A tryptophan on a short stretch of helix marked the binding site on the target, an S-layer homology domain-containing protein from Bacillaceae. The starting design was a helical minibinder of 63 residues. All structures and effects described here were predicted, and none rests on a binding measurement.

Target sequence: MLEGKVDPTQEKFPFNDVPVGYEWAKTYIQELVDKGMTTGVTQTKFHPSKSVTRGQFVTMIGRALHLEEHTYQATFKDVKKGEYYTPYILKAAEIGLVKGNHGAFQPHQPISREQMALIITRLYEHLNIQAPTGNYQSFKDYENISPYAREAVGTLKELGVITGKANGEFAPRQHLTRAQSAKVLIESLQHIK

Starting binder sequence: MSEAERALRFLERMLRRAKSEEDKEEYREAIKGVKAFIDFGDNEEDRKRLREAIERRYGPVDA

The two are predicted to dock like this:
Amino acid sequence: MLEGKVDPTQEKFPFNDVPVGYEWAKTYIQELVDKGMTTGVTQTKFHPSKSVTRGQFVTMIGRALHLEEHTYQATFKDVKKGEYYTPYILKAAEIGLVKGNHGAFQPHQPISREQMALIITRLYEHLNIQAPTGNYQSFKDYENISPYAREAVGTLKELGVITGKANGEFAPRQHLTRAQSAKVLIESLQHIK
Amino acid sequence: MSEAERALRFLERMLRRAKSEEDKEEYREAIKGVKAFIDFGDNEEDRKRLREAIERRYGPVDA
């Protein structure tokens, strides 16, 4: 235990840009920080309403589980040596969590809800965690879910990691906000022991 | 109508009645947060925290 620890009263939430409408997310955001998964956009800003990028999402997983490759390989043409996400994207590709499209990863693109589901389910497969079969057809827009993502979406619904929108839709290509990513990542990690 | 949807409608009313731009912006940001909750994963514990925080800040949602 090191000198300089902050008072453990839980009143020291580090970000000043998480308004009352995001109170549901504060516990998850704090957990991201405590697990070293994020340092925020700045020391005091989280940007809860911004879309989370593919690079940010994979980085948070890799930091939590120490899934990183620091020997650079030009696996993707748009993933350069020296970027914060590069060790995590390279390891994720190596173990099959992510795939490129025409040699590109697109680290700055917002992650879609079905892409999020795929990455998490592939992580469970990599860790040999038995994931349940769930009913993706219970979402009323289930036909819009890409066929290769349907099983993953069903699994996360069965685990309670996602429950869909209030209108009964999954919205597979809708972007995930950073606040939503905090919840989904922390809840997904609970199934890893 | 769910508890979170009632909170959303309450905040939308507060936004419509707000007179200062500062108050309007506060309600807009709160609304974004409630929508993000409704759009992703409603659970009892998070719903309770959200409802209590809104009521602590703005008063009873159903009054």
């Amino acid at each position: 235990m090191l000198e300089g620890k902050v008072d453990p009263t839980q009143e020291k939430f580090p970000f000043n840009d998480v308004p009352v409408g995001y109170e549901w997310a504060k516990t998850y955001i704090q957990e991201l920080v405590d697990k070293g998964m994020t340092t925020g956009v700045t020391q005091t800003k989280f940007h809860p309403s911004k879309s989370v990028t593919r690079g940010q999402f994979v980085t948070m997983i890799g930091r939590a589980l120490h899934l990183e490759e620091h020997t650079y390989q030009a696996t993707f043409k748009d993933v350069k040596k020296g970027e914060y996400y590069t060790p995590y994207i390279l390891k994720a590709a190596e173990i099959g969590l992510v795939k490129g499209n025409h040699g590109a990863f697109q680290p700055h693109q917002p992650i879609s809800r079905e892409q999020m589901a795929l990455i998490i389910t592939r992580l469970y497969e990599h860790l040999n965690i038995q994931a349940p079969t769930g009913n993706y057809q219970s979402f009323k827009d289930y036909e819009n879910i890409s066929p290769y993502a349907r099983e993953a979406v069903g699994t996360l619904k069965e685990l309670g990691v996602i429950t869909g929108k209030a209108n009964g839709e999954f919205a597979p290509r809708q972007h995930l906000t950073r606040a939503q990513s905090a919840k989904v990542l922390i809840e997904s990690l609970q199934h890893i022991k | 109508m769910s508890e979170a949807e009632r909170a959303l409608r309450f905040l939308e009313r507060m936004l419509r009645r707000a007179k200062s731009e500062e108050d309007k912006e506060e309600y807009r940001e709160a609304i974004k947060g409630v929508k993000a909750f409704i759009d992703f994963g409603d659970n009892e514990e998070d719903r309770k925290r959200l409802r209590e925080a809104i009521e602590r800040r703005y008063g009873p949602v159903d009054a």

The binder's second helix lay across the target's Trp24, running from a loop at Pro19 to Gly21 toward a hydrophobic patch around Ile162 and Val184. Its third helix passed the target's Glu23 and Tyr28. Each step made substitutions in the best binder so far, called the parent.

The first step was Gly33Gln+Asp39Thr+Asp46Arg. The backbones of Gly33 and Asp39 had hydrogen-bonded to target Trp24 and Arg113, respectively, while Asp46 engaged target Tyr28 and Lys183. As a result of these substitutions, predicted affinity fell sharply. No reliable pose emerged. Arginine may have repelled Lys183, and glutamine may have crowded Trp24.

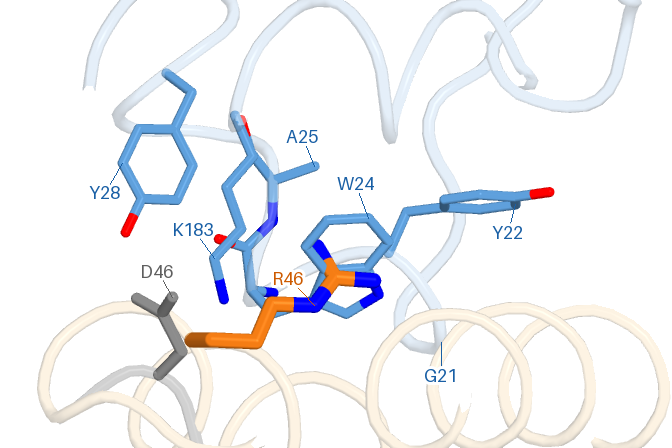
Asp46Arg near target Trp24, Tyr28 and Lys183, overlaid on the parent's pose, with the old side chain gray, the new one orange and target residues blue. Dashes in these pictures mark polar contacts in a single prediction; only those that persist from model to model count as bonds in the text.

Glu29Pro+Asp46Asn altered a contact with target Pro19 and the same aspartate. For this binder, the computed association was strongly disfavored relative to the parent, and its placement was uncertain. Asparagine lacked the charge for a salt bridge, and proline could have distorted the helix.

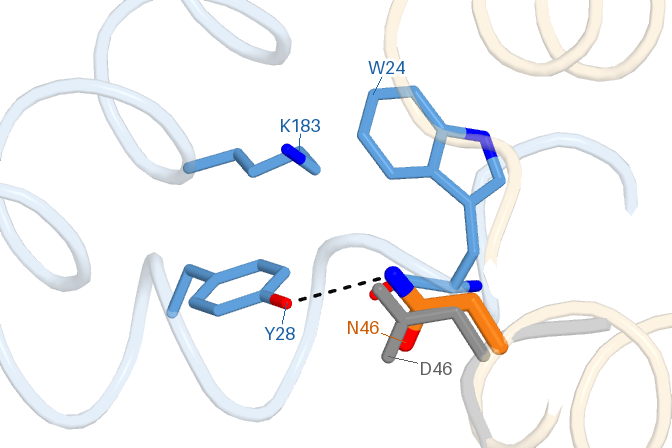
Asp46Asn beside target Trp24, Tyr28 and Lys183.

In Ala36Glu+Phe37Arg+Phe40Ile, the original residues had rested against target Gln180, Trp24 and the hydrophobic patch, respectively. The predicted consequence for complex formation was a large loss. The model found no convincing arrangement, perhaps because two charges had entered closely packed positions.

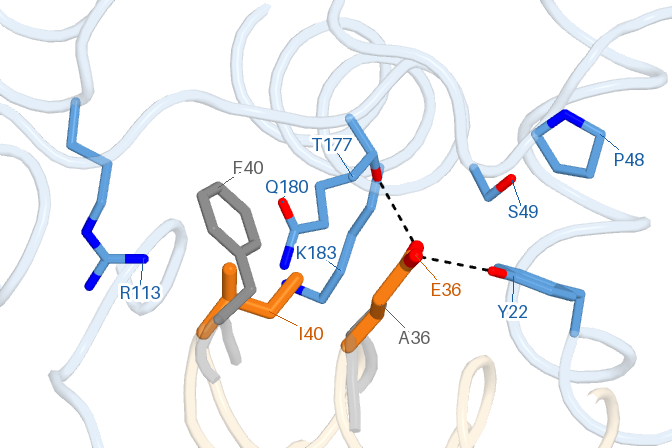
Phe40Ile and Ala36Glu with target Tyr22, Arg113, Gln180 and Lys183.

Glu29Ser+Ala30Val changed the neighbor of target Pro19 and an alanine that only grazed Val20 and Gly21. The variant looked neither better nor worse than the parent in the model, and was not kept. Val30 packed against target Val20, but Ser29 and the binder's Tyr58 gave up packing on that loop, so the effects may have cancelled.

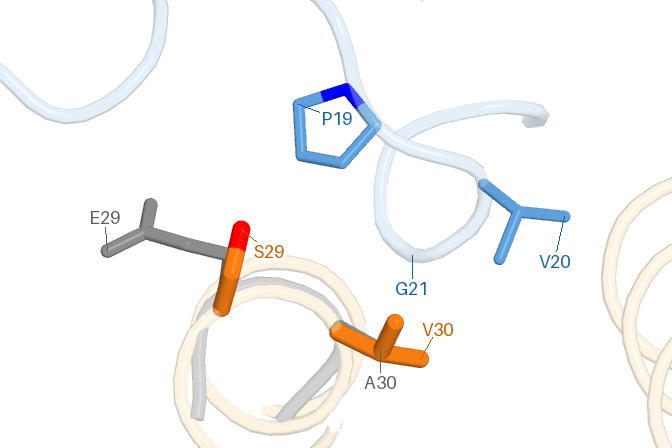
Ala30Val and Glu29Ser along target Pro19, Val20 and Gly21.

Next came Ile38Val+Asp39Ser+Arg49Asp. Ile38 had shared a backbone hydrogen bond with target Ala166, Asp39 had lain against Lys165, and Arg49 had brushed Glu23. With these in place, the binder was predicted to underperform the parent by far. The backbone bonds to target Ala166 and Arg113 disappeared, and Asp49 put a negative charge near Glu23; either could have been costly.

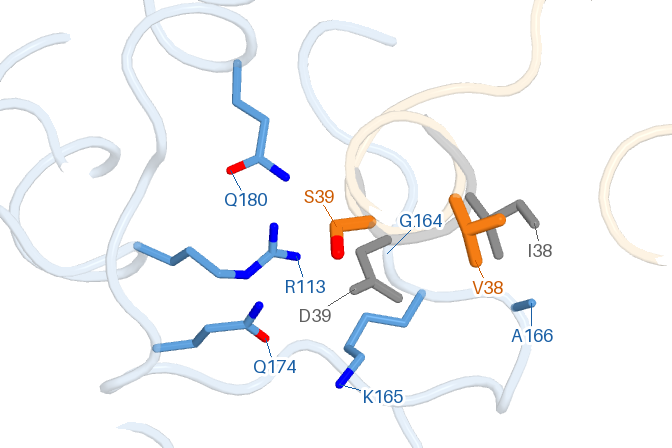
Asp39Ser and Ile38Val near target Arg113, Lys165 and Ala166.

Gly33Ser+Ile38Glu replaced two residues whose backbones bonded to target Trp24 and Ala166. Expected affinity dropped steeply, and no dependable pose remained. Possibly even serine was too large for the glycine's place.

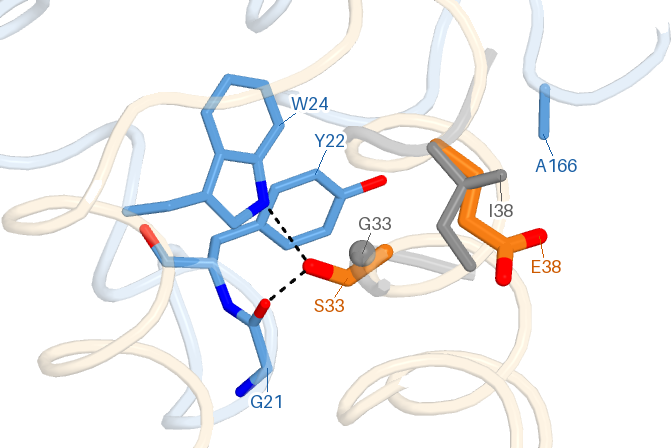
Gly33Ser and Ile38Glu with target Trp24 and Ala166.

Ala30Thr+Arg57Lys involved the alanine skimming target Val20 and Gly21 and an arginine with no steady contact. The modelled association was favored over the parent, and the variant became the new parent. Thr30 packed on both loop residues and Lys57 reached target Val20, which the binder's Tyr58 released. Fuller coverage of the loop probably helped, though neither substitution was tried alone.

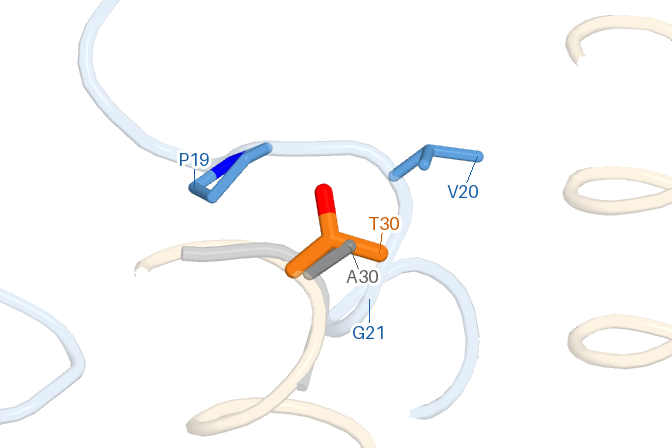
Ala30Thr beside target Pro19, Val20 and Gly21.

Thr30Ser+Lys32Ser+Phe37Leu changed that threonine, a lysine at the fringe of target Tyr22, and the ring lying on Trp24. The computed consequence for complex formation was no real difference, and the parent stayed. The serines hydrogen-bonded to target Gly21 and Tyr22, and Leu37 still covered Trp24. Lost backbone bonds to target Ala166 and Lys183 may have offset the gains.

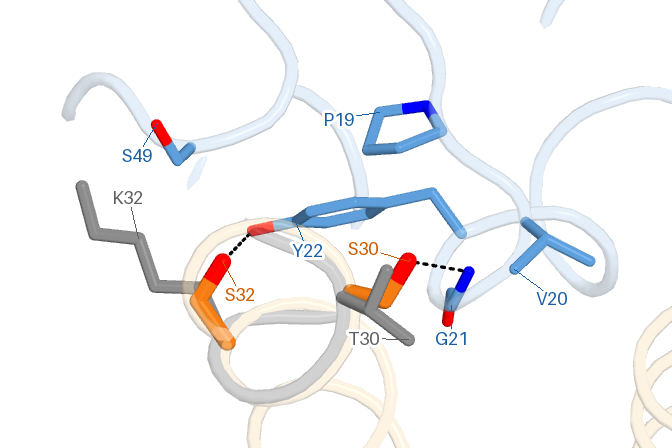
Thr30Ser and Lys32Ser near target Gly21, Tyr22 and Ser49.

Glu29Phe+Leu50Phe+Ile54Tyr placed rings where the binder had touched target Pro19, Gly21 and Trp24 and, lightly, Val20. The variant looked like a much worse binder in the prediction. Phe29 gained packing around target Pro19 and Tyr22, but Phe50 had no stable partner, and backbone bonds to Gly21 and Ala166 vanished. The added bulk may have unseated the helices.

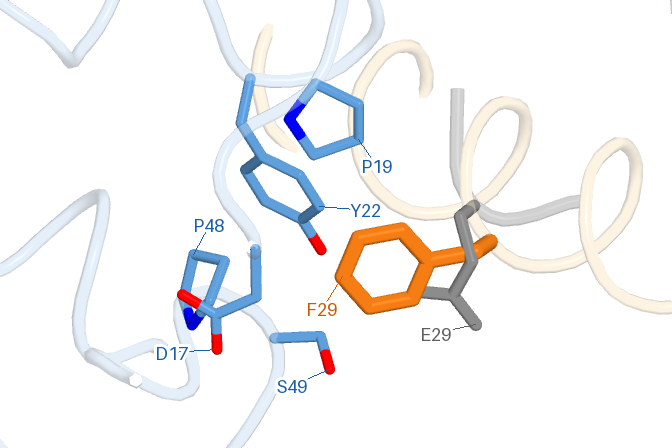
Glu29Phe with target Asp17, Pro19, Tyr22 and Pro48.

Thr30Val+Phe40Val+Arg49Tyr altered contacts with target Val20 and Gly21, the hydrophobic patch and Glu23. So substituted, the binder appeared in the model to fall far short of the parent. Val30 kept its packing, but Val40 left target Met116, Ile162 and Leu176, and Tyr49 hardly reached the target. Valine was perhaps too short for the patch.

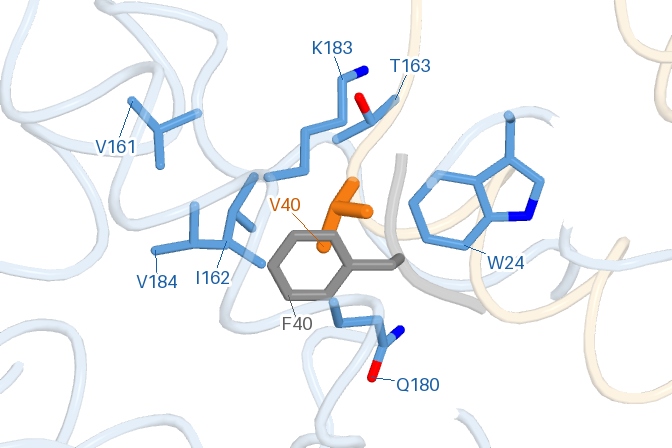
Phe40Val among target Trp24, Ile162, Gln180 and Val184.

In Phe37Met+Asp42Tyr, the phenylalanine had covered target Trp24 and the aspartate's backbone had bonded to Thr163. Predicted affinity decreased. Met37 still lay on the tryptophan, whereas Tyr42 merely skimmed target Lys183 and the Ala166 bond was lost. Suspicion therefore fell on the loop substitution.

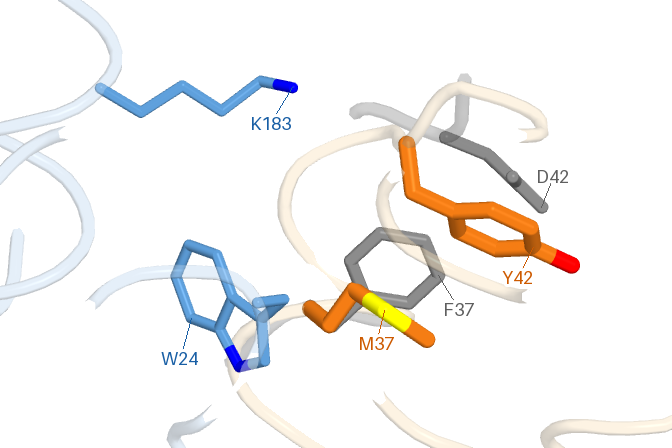
Phe37Met and Asp42Tyr with target Trp24 and Lys183.

Val34Ser+Ile38Arg replaced residues making backbone bonds to target Gly21 and Ala166. The computed association was heavily disfavored relative to the parent, with no trustworthy pose. These nonpolar side chains may have supported the helix that presented those bonds.

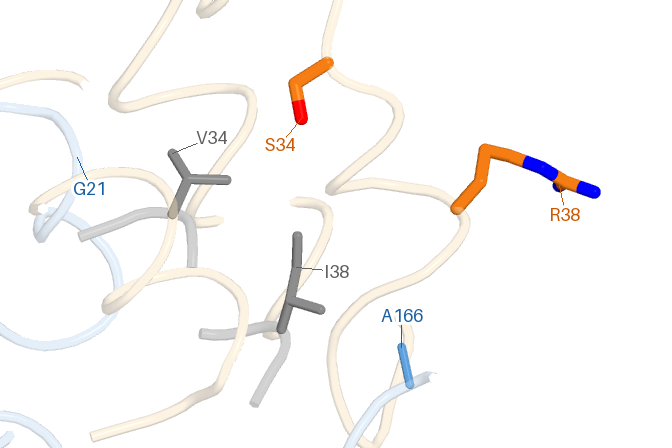
Val34Ser and Ile38Arg near target Gly21 and Ala166, overlaid on the parent's pose.

Glu5Asp+Ala36Val+Phe40Leu changed a glancing contact with target Ala166, the alanine against Gln180 and the ring in the patch. The modelled consequence was a large loss of binding. Asp5 made no lasting contact, Val36 touched more of the target, and Leu40 left Met116, Leu176 and Val184. Valine may have been too bulky at a close approach, but the contacts did not settle the cause.

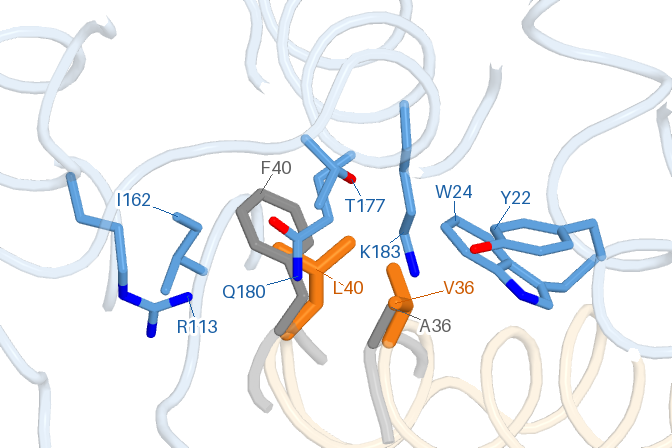
Phe40Leu and Ala36Val near target Trp24, Ile162 and Gln180.

Phe37His+Phe40Met+Lys57Arg revisited the contacts with target Trp24, the patch and Val20. The variant looked like a better binder by prediction and became the parent. His37 and the restored Arg57 kept their partners. Met40 packed on target Ile162, Gln180 and Lys183, and the binder gained backbone bonds to Thr163 and Gly164 while losing others. Leu40 had made similar contacts, so these alone did not explain the gain.

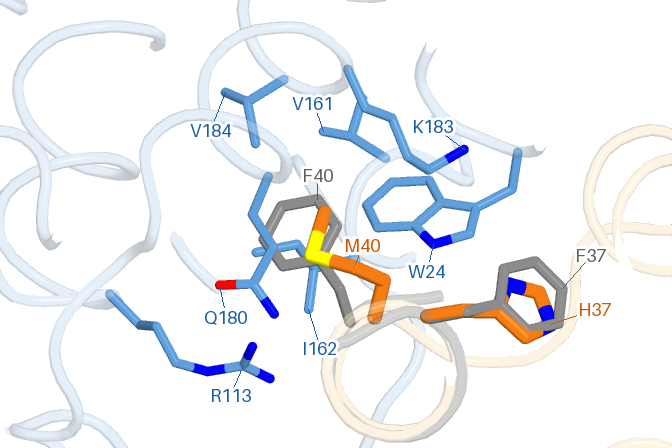
Phe40Met and Phe37His with target Trp24, Ile162, Gln180 and Lys183.

His37Met+Met40Ile+Leu50Ser changed two of those residues again, along with the leucine on target Gly21 and Trp24. With these in place, the binder was expected to outbind the parent, and it was carried forward. Met37 held target Trp24 as Ser50 largely withdrew, and Ile40 reached Val184 while keeping the Thr163 bond. The binder's Asp39 formed a salt bridge with target Lys165, and its Asn43 bonded to Tyr28, plausibly tightening the fit. Met37 and Ile40 had each appeared in weaker variants, so context evidently mattered.

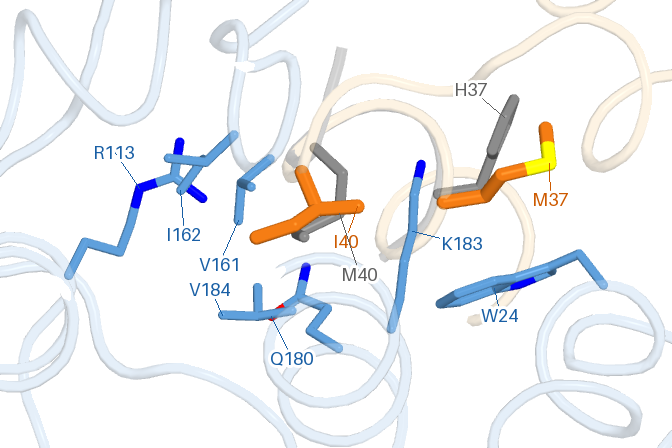
Met40Ile and His37Met with target Trp24, Ile162 and Val184.

Ile40Leu+Asn43Trp+Asp46Trp altered the patch residue and two polar residues that between them held target Tyr28, Lys183 and Glu187. Computed affinity declined greatly. The tryptophans supplied packing but none of those polar bonds, and Leu40 lost target Val184. Bulk was apparently a poor replacement for hydrogen bonds and paired charges.

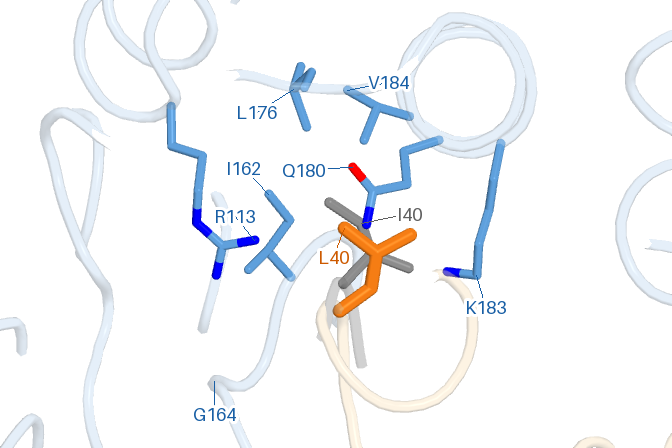
Ile40Leu among target Ile162, Gly164, Gln180 and Lys183.

Asp39Arg+Asp42Leu+Asp46Glu replaced the salt-bridge partners of target Lys165 and Lys183 and a loop residue just touching Lys183. The predicted association was far less favorable than the parent's, and no clear pose was found. Arg39 would have faced positive charges, and glutamate may have been too long for the aspartate's bonds.

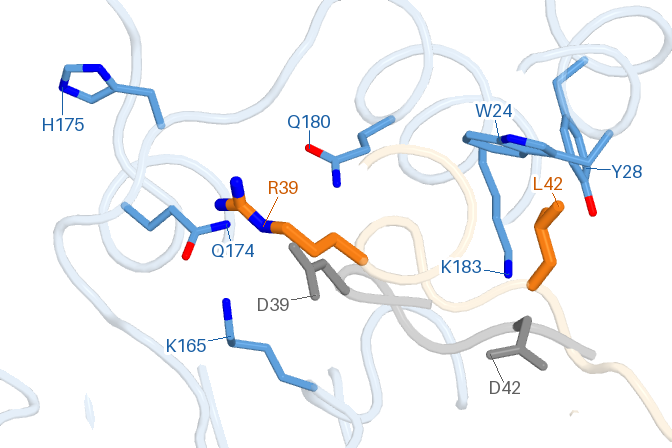
Asp39Arg and Asp42Leu near target Lys165, Gln174 and Lys183, overlaid on the parent's pose.

The best design overall came from the His37Met+Met40Ile+Leu50Ser step and differed from the start by Ala30Thr+Phe37Met+Phe40Ile+Leu50Ser. It was predicted to bind far better than the start, with a confidently modelled interface.

Final binder sequence: MSEAERALRFLERMLRRAKSEEDKEEYRETIKGVKAMIDIGDNEEDRKRSREAIERRYGPVDA

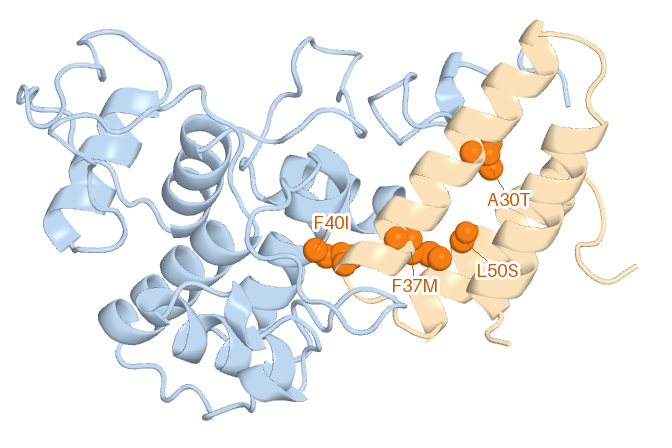
The final complex, with the target pale blue, the binder pale orange and side chains that differ from the start as orange spheres.

The predictions favored a second helix lying close to the target, with the binder's Gly33 at Trp24, Ala36 at Gln180, and Val34 and Ile38 left intact. They favored threonine at position 30 against the target's loop, an uncharged side chain such as methionine at 37 on Trp24, and isoleucine or methionine at 40 in the hydrophobic patch. Around this core, they favored the binder's Asp39 beside target Lys165, and its Asn43 and Asp46 facing Tyr28, Lys183 and Glu187. Every variant that replaced either aspartate, or enlarged position 33 or 36, was predicted to bind far worse, though always alongside other substitutions. The changes to avoid were lost or reversed charge opposite the target's lysines, crowding along the helix, and large rings in place of polar contacts.